# Nanobody substitutions against a DUF2750 domain-containing protein from Bacillales

Target sequence: MLQIRGEIQMNLEIDSQRRYQQFLSRTIQTNEVWGLVNKDGWCVCPSNDFLDTDVMLFWSDRAYANQCAIEEWSNYTPQEIPLTEFIDQWLTGMNEDGLMVGLNWNVQLIGLELEPLKVKADFELKL

Starting nanobody, numbered sequentially rather than by an antibody scheme: DVQLVESGGGLVQPGGSLRLSCAASESNFSSYSMAWYRQGPGEQRELVAVIYSSGSTDYADSVKGRFTISRDNAKNMVYLLMSNLRPEDTAVYYCNRLPGPPWGQGTQVTVSS

Modelled complex:
Amino acid sequence: MLQIRGEIQMNLEIDSQRRYQQFLSRTIQTNEVWGLVNKDGWCVCPSNDFLDTDVMLFWSDRAYANQCAIEEWSNYTPQEIPLTEFIDQWLTGMNEDGLMVGLNWNVQLIGLELEPLKVKADFELKL
Amino acid sequence: DVQLVESGGGLVQPGGSLRLSCAASESNFSSYSMAWYRQGPGEQRELVAVIYSSGSTDYADSVKGRFTISRDNAKNMVYLLMSNLRPEDTAVYYCNRLPGPPWGQGTQVTVSS
């Protein structure tokens, strides 16, 4: 029982790390970042790790973002952001605003919660 | 719902100045980073200037030294002071919080002799 729960947790963490690395590599190839937006703004969700903190969500591909536009987010549509604008201004702004970033989360909204400036640094190492 | 109303555009000669205003209805205005974007004829919308919630600023290279973004949190206002205007600054200017949408109607700036 406990070992099975530990293995499930480890597999989710490995998948989340893989999805993040894929976000970095795919966005560098395409120069595109995708979010979900409606009339009120970009999609956010509460942090699982930090009280009173929101996570902004982005995907490397339009199709990945669109797959998450379901249920309570069914009125959201995919919207492209240029990669250079995302790195240089959006990550800086999200850090200033006290937000976390979720990148390539799956349709169950499982993925890493990342510090915006860590993501910026990771891009700078690969570019 | 966030509503953003841009104003202050107009026709100006090269070398002239304009100040654009943006009125926001958001109650937590001071917590948001704000930006000006512009879209010229047949062009994609581009980021022009950012003022972060801390008050620090960032500018596109094409406008550095000529444009100044500022905010008045008590009035829920953002401003763009544009100096030494050039014909290539001709565009519809949009105010938005960073990260963007929704977009308002914008305010037209035309720089022409």

All structures and binding outcomes here are computed by a model, not measured.

## Around the target's Gln89 and Trp42

When D58N is introduced into the binder's CDR2, the predicted complex is weaker than with the starting design. Asp58 hydrogen-bonds to the target's helical Gln89, whereas the Asn58 variant cannot be placed reliably on the target. The two side chains are similar in size, so the charged carboxylate may simply be the better acceptor for the glutamine's amide.

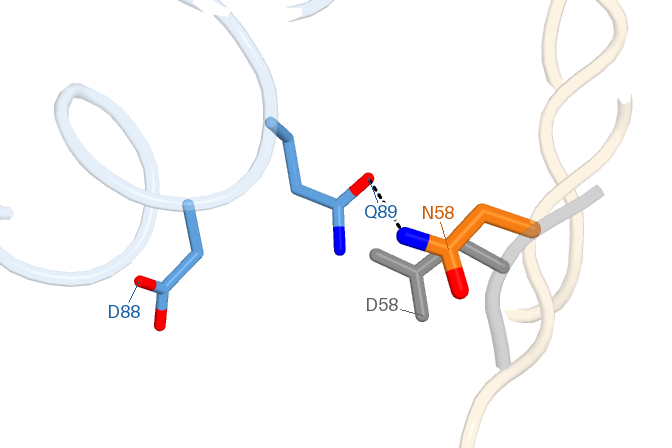
D58N beside target Asp88 and Gln89, with the old side chain in gray, the new one in orange and target residues in blue. In every panel, a dashed line is a polar contact in that particular model; the text counts only contacts that most of the models share.

The next design combines Y52W in CDR2 with P101Q in CDR3, and all told it is predicted to bind much more weakly. Tyr52 lies against target Thr92, Gly93 and Glu96, and Pro101 against target Val37 and Trp42. The variant has no dependable pose. A bulkier ring or a long polar side chain could each disturb this packing, and their effects cannot be separated.

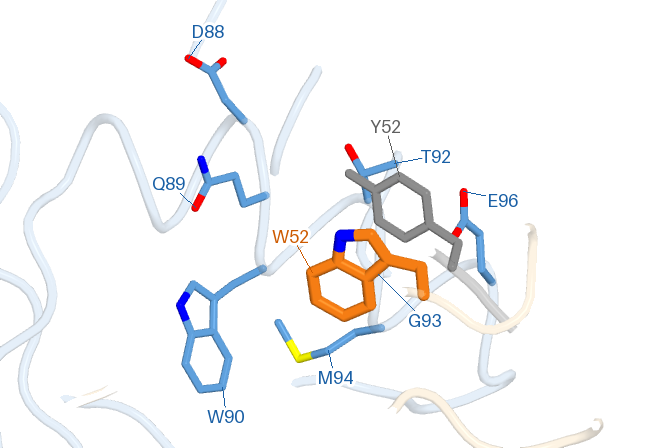
Y52W with target residues including Gln89, Thr92, Gly93 and Glu96.

Against the best design so far, still the starting nanobody, P101G alone wins on predicted affinity. The proline's packing on target Val37 and Trp42 gives way to only glancing contact with Gly41 and Trp42. Added contact therefore does not explain the gain; glycine may instead let CDR3 adopt a backbone shape that proline forbids. Gly101 is carried forward.

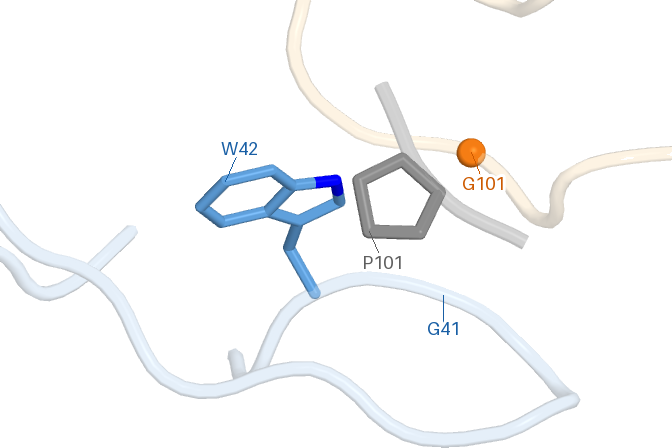
P101G near target Gly41 and Trp42, with the old binder laid onto the new pose.

If this binder is edited by Y52R in CDR2 and G101Y in CDR3, it is expected to bind far less strongly. No reliable pose emerges. Arginine removes the aromatic ring from target Thr92, Gly93 and Glu96, while tyrosine adds bulk where Gly101 just grazes target Gly41 and Trp42. Either change could be responsible.

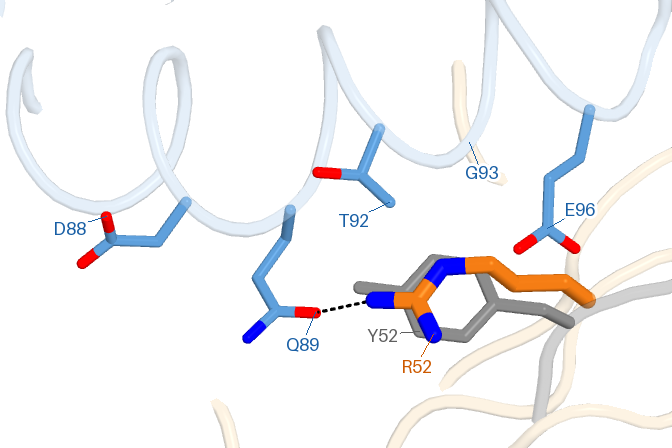
Y52R with target Asp88, Gln89, Thr92, Gly93 and Glu96.

Predicted affinity for the CDR3 variant G100F goes down sharply. Gly100 sits in light contact with target Trp42 and Trp90, and the phenylalanine variant has no well-defined position on the target. Although aromatic neighbours might seem to invite another ring, the loop probably needs glycine's small size or backbone freedom here.

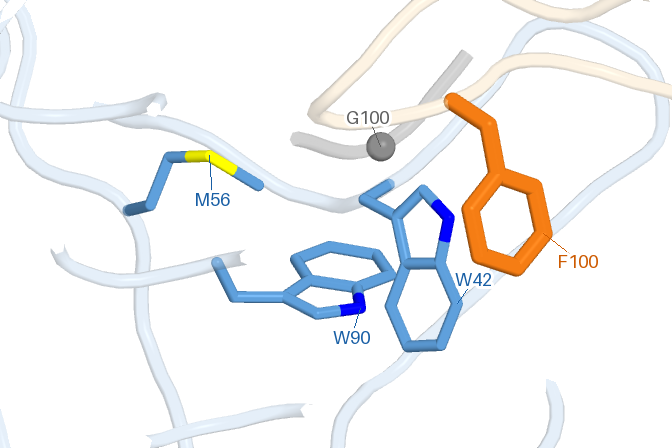
G100F with target Trp42, Met56 and Trp90.

When the CDR2 substitution D58N is introduced again, now alongside Gly101, the modelled complex is much weaker. Asp58 still hydrogen-bonds to target Gln89 in the best design so far, and the asparagine variant again lacks a trustworthy pose. A predicted loss in both backgrounds supports a preference for the carboxylate over an amide.

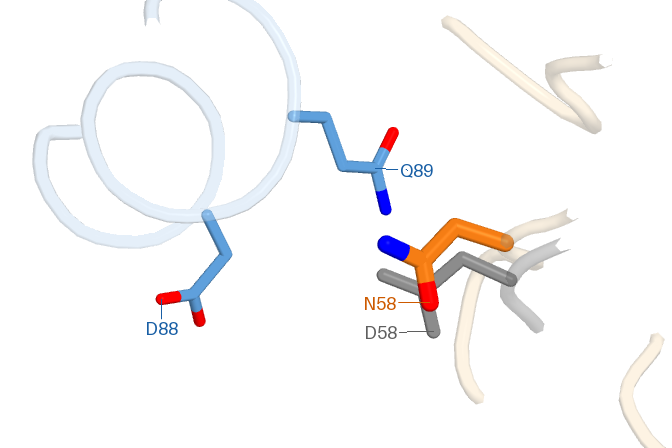
D58N in the Gly101 background, beside target Asp88 and Gln89.

All told, a design with G101A and P102K, both in CDR3, is predicted to bind far more weakly. Beforehand, Gly101 brushes target Gly41 and Trp42, and Pro102 rests on target Lys39; afterwards the binder cannot be placed with confidence. Alanine may restrict the loop, or the new lysine may be repelled by Lys39, but neither effect is isolated.

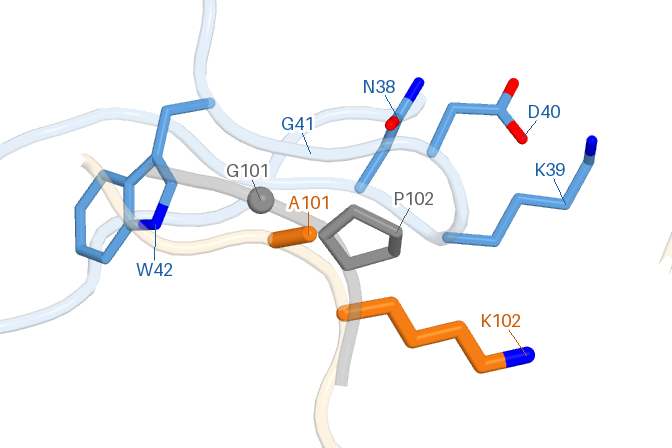
G101A and P102K with target Asn38, Lys39, Asp40, Gly41 and Trp42.

## The target's hydrophobic patch and the adjoining helix

Against the best design so far, the combination of S53N in CDR2 and P99F in CDR3 wins on predicted affinity. Pro99 contacts target Met56, Trp90 and Met94, and the larger Phe99 extends this packing to target Gly93 and Leu99, as suits an aromatic ring on a hydrophobic patch. Ser53 hydrogen-bonds to the backbone and side chain of target Glu96. Asn53 keeps the backbone bond, packs against that residue and hydrogen-bonds to target Asp97.

Elsewhere, binder Tyr52 gains a hydrogen bond to the backbone of target Gln89, while binder Tyr37 loses its bond to target Glu85 and binder Leu98 its packing on Gln89. Neither substitution can be credited separately, and both are carried forward.

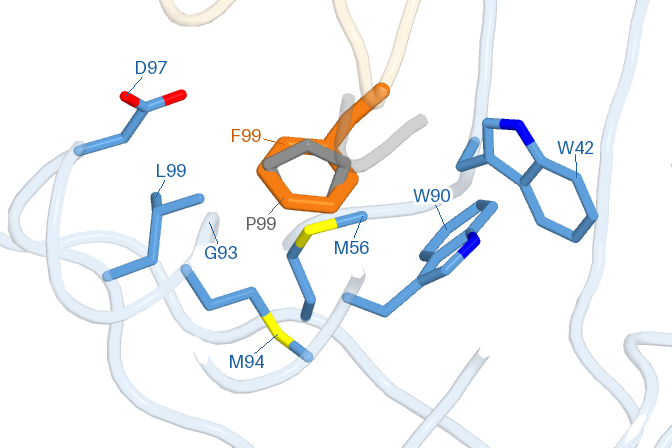
P99F with target residues including Met56, Trp90, Gly93, Met94 and Leu99.

If the binder is edited by S33Y in CDR1, it is expected to bind much less strongly. Ser33 hydrogen-bonds to target Asp97 through both its backbone and its side chain, and the tyrosine variant has no convincing pose. Tyrosine also carries a hydroxyl, but on a large ring that probably does not fit so close to the helix.

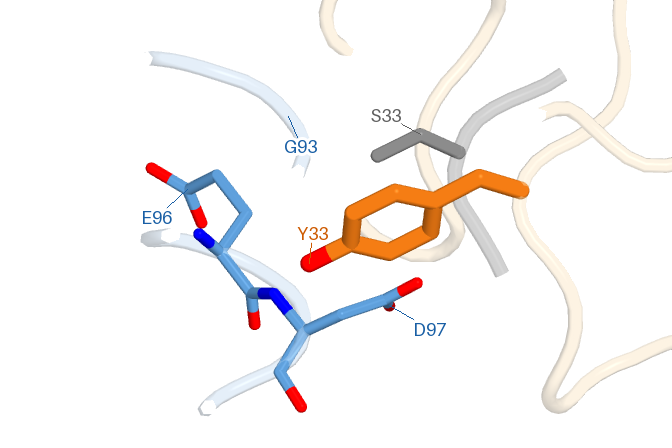
S33Y with target Gly93, Glu96 and Asp97.

Predicted affinity for the CDR2 variant N53A stays about the same. Alanine gives up the hydrogen bonds to target Glu96 and Asp97 and only skims those residues, while binder Phe99 picks up contact with Asp97. The Asn53 bonds thus appear to add little overall, which suggests, without proving, that Phe99 supplied most of the earlier gain. Asn53 remains in the best design so far.

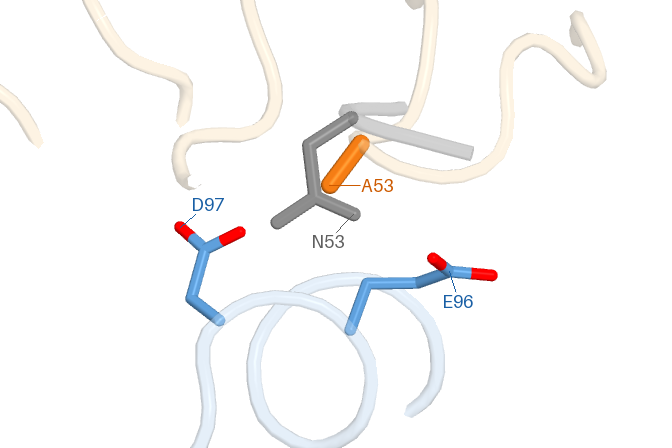
N53A with target Glu96 and Asp97.

When N53Y in CDR2 and F99Y in CDR3 are introduced together, the predicted complex is weaker. Tyr53 still lies against target Glu96 but lacks the asparagine's hydrogen bonds. Tyr99 keeps the hydrophobic contacts, reaches target Asp97 and hydrogen-bonds to it and to the Gly93 backbone. Binder Pro102 gains packing on target Lys39, and binder Tyr52 loses its bond to the Gln89 backbone.

The new hydrogen bonds do not yield a net gain. Burying a hydroxyl at position 99 or adding bulk at position 53 may carry a cost, but the pair does not show which.

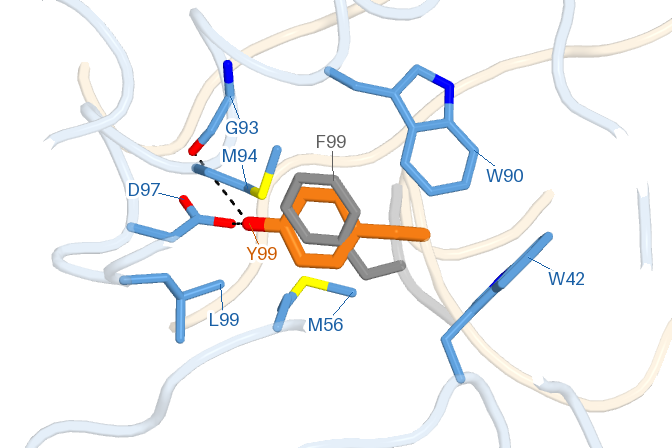
F99Y with target residues including Met56, Trp90, Gly93, Met94 and Asp97.

All told, the CDR2 variant Y52G is predicted to bind much more weakly. Tyr52 covers target Thr92, Gly93 and Glu96 and hydrogen-bonds to the Gln89 backbone. Glycine has no side chain to do either, and no reliable pose is found. Because target Gly93 also lacks a side chain, it probably leaves a flat spot on the helix that suits the tyrosine ring.

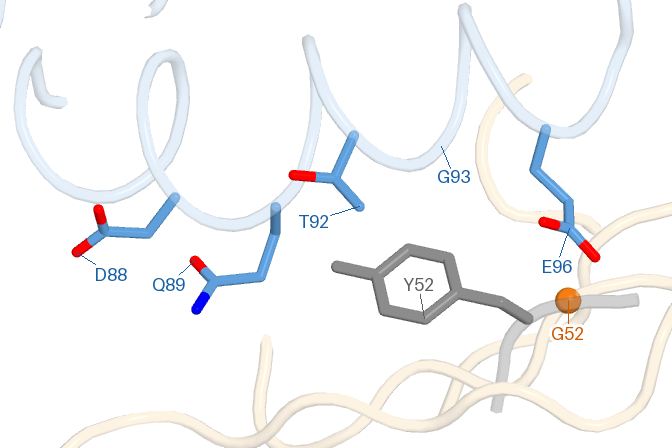
Y52G with target Asp88, Gln89, Thr92, Gly93 and Glu96.

## The target's Lys39–Asp40 loop and helical face

Against the best design so far, the CDR3 substitution P102S wins on predicted affinity. In this background Pro102 rests on target Asp40, whereas Ser102 hydrogen-bonds to the backbone of target Lys39. A small polar residue plausibly suits this loop's available backbone groups better than a rigid proline does. The gain comes even though binder Asp1 now lies near the like-charged Asp40 and binder Ser33 loses its hydrogen bond to target Asp97. Ser102 is carried forward.

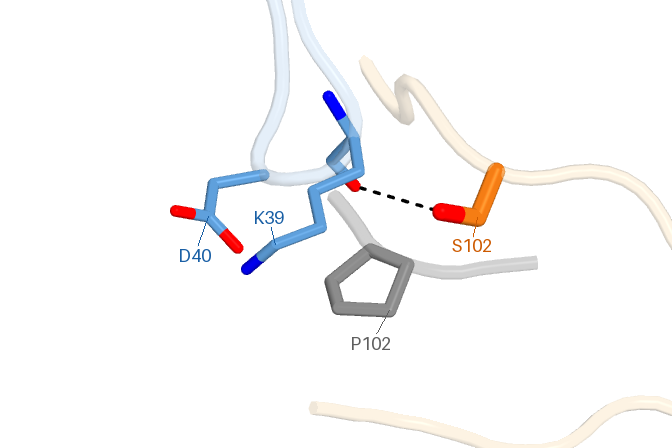
P102S with target Lys39 and Asp40.

If the binder is edited by S33R in CDR1 and G100S in CDR3, it is expected to bind far less strongly. Ser33 now makes only slight contact with target Asp97, and the Gly100 backbone hydrogen-bonds to target Trp42. The variant has no dependable pose, despite arginine's potential to pair with aspartate. Both substitutions enlarge small residues, as S33Y and G100F do, so crowding is plausible at either site.

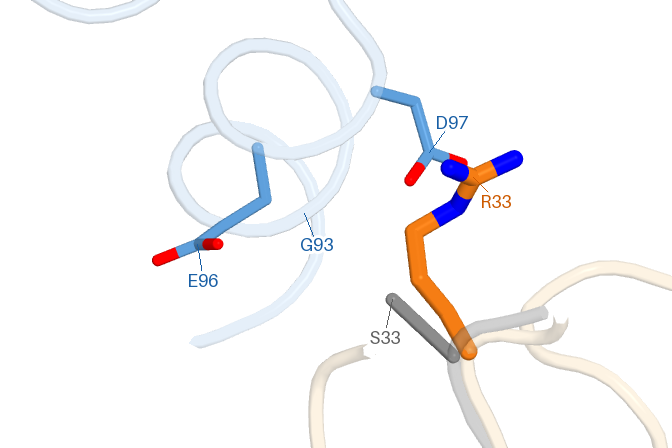
S33R with target Gly93, Glu96 and Asp97, the variant laid onto the earlier design's pose.

Predicted affinity for Y52R, this time the only substitution, goes down steeply. The CDR2 tyrosine bonds to the backbone of target Gln89 and lies across Thr92, Gly93 and Glu96, while the arginine variant cannot be positioned reliably. A positive charge near Glu96 apparently cannot replace the fit of the ring. Taken with Y52G, this points to a need for the tyrosine's shape and perhaps its hydroxyl.

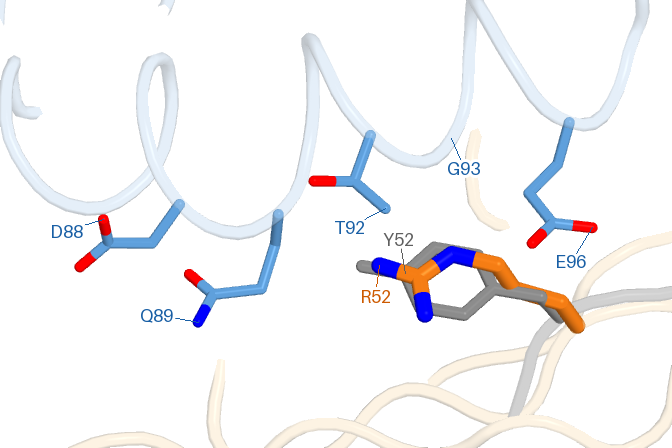
Y52R with target Gln89, Thr92, Gly93 and Glu96, the variant laid onto the earlier design's pose.

When R97H is introduced into CDR3, the modelled complex is weaker. Binder Arg97 hydrogen-bonds to the backbone of target Asp40, but His97 makes no consistent contact with the target. Binder Ser102 also loses its bond to the Lys39 backbone, although binder Ser33 regains its bond to target Asp97. Histidine is probably too short to reach the target loop, and losing that link may loosen the adjacent part of CDR3.

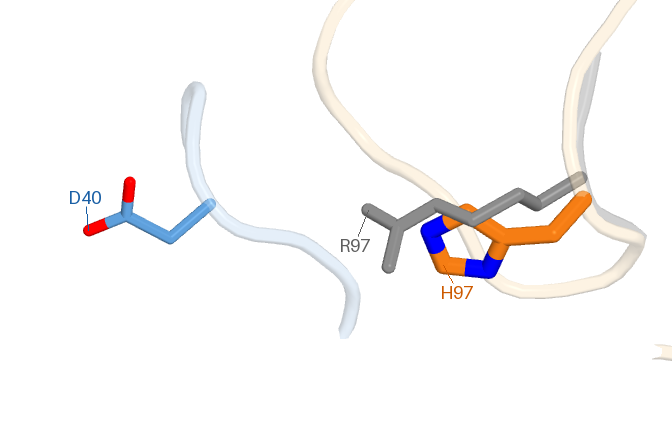
R97H with target Asp40.

All told, the CDR3 variant L98N is predicted to bind much more weakly. Leu98 has only marginal contact with target Gln89, Trp90 and Gly93, yet the asparagine variant yields no credible pose. Such light contact does not explain so large a loss. The leucine may help shape CDR3 beside Phe99, or an amide may be poorly tolerated in this partly hydrophobic setting.

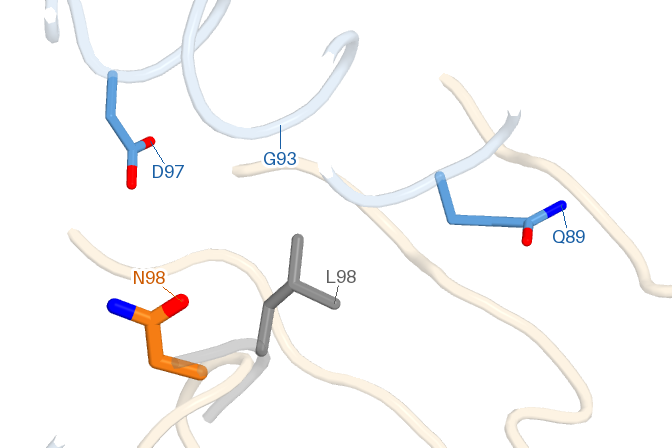
L98N with target Gln89, Gly93 and Asp97, the variant laid onto the earlier design's pose.

## The interface as a whole

The best design overall carries S53N, P99F, P101G and P102S. It is predicted to bind far more strongly than the starting nanobody, and its interface is modelled with confidence.

Final sequence: DVQLVESGGGLVQPGGSLRLSCAASESNFSSYSMAWYRQGPGEQRELVAVIYNSGSTDYADSVKGRFTISRDNAKNMVYLLMSNLRPEDTAVYYCNRLFGGSWGQGTQVTVSS

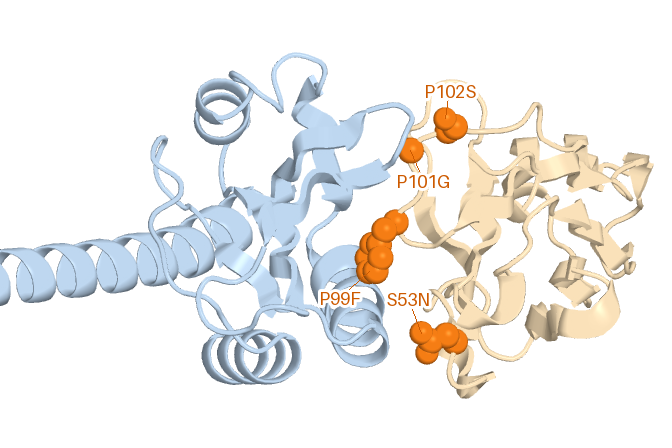
The whole final complex, with the target in pale blue, the binder in pale orange and side chains that differ from the start as orange spheres.

On the target's hydrophobic patch of Met56, Trp90, Gly93, Met94 and Leu99, the predictions favor an aromatic ring, Phe99, with a nonpolar Leu98 beside it. Along the helix, they favor Tyr52 lying over target Thr92, Gly93 and Glu96, and the carboxylate of Asp58 bonding to target Gln89. Binder Leu47 and Val50 also pack on Gln89, and binder Ser54 bonds to Glu96, though these positions are untested. Position 53 is more tolerant, with asparagine and alanine performing about equally.

Near the target's Lys39–Trp42 segment, the predictions favor a compact, adaptable CDR3 with glycines at positions 100 and 101 and the Gly100 backbone bonded to Trp42. They also favor hydrogen-bond donors that reach the target's backbone: the long Arg97 for Asp40 and the small Ser102 for Lys39.

The changes to avoid, on these predictions, are bulky side chains at binder positions 33 and 100, glycine or arginine in place of Tyr52, asparagine in place of Asp58 or Leu98, and histidine in place of Arg97. Larger residues at position 101, Trp52, Tyr53, Tyr99 and Lys102 appear only in unfavorable pairs, so the evidence against each is weaker. Overall, the predictions favor close fit and suitable loop geometry over simply adding hydrogen bonds or opposite charges.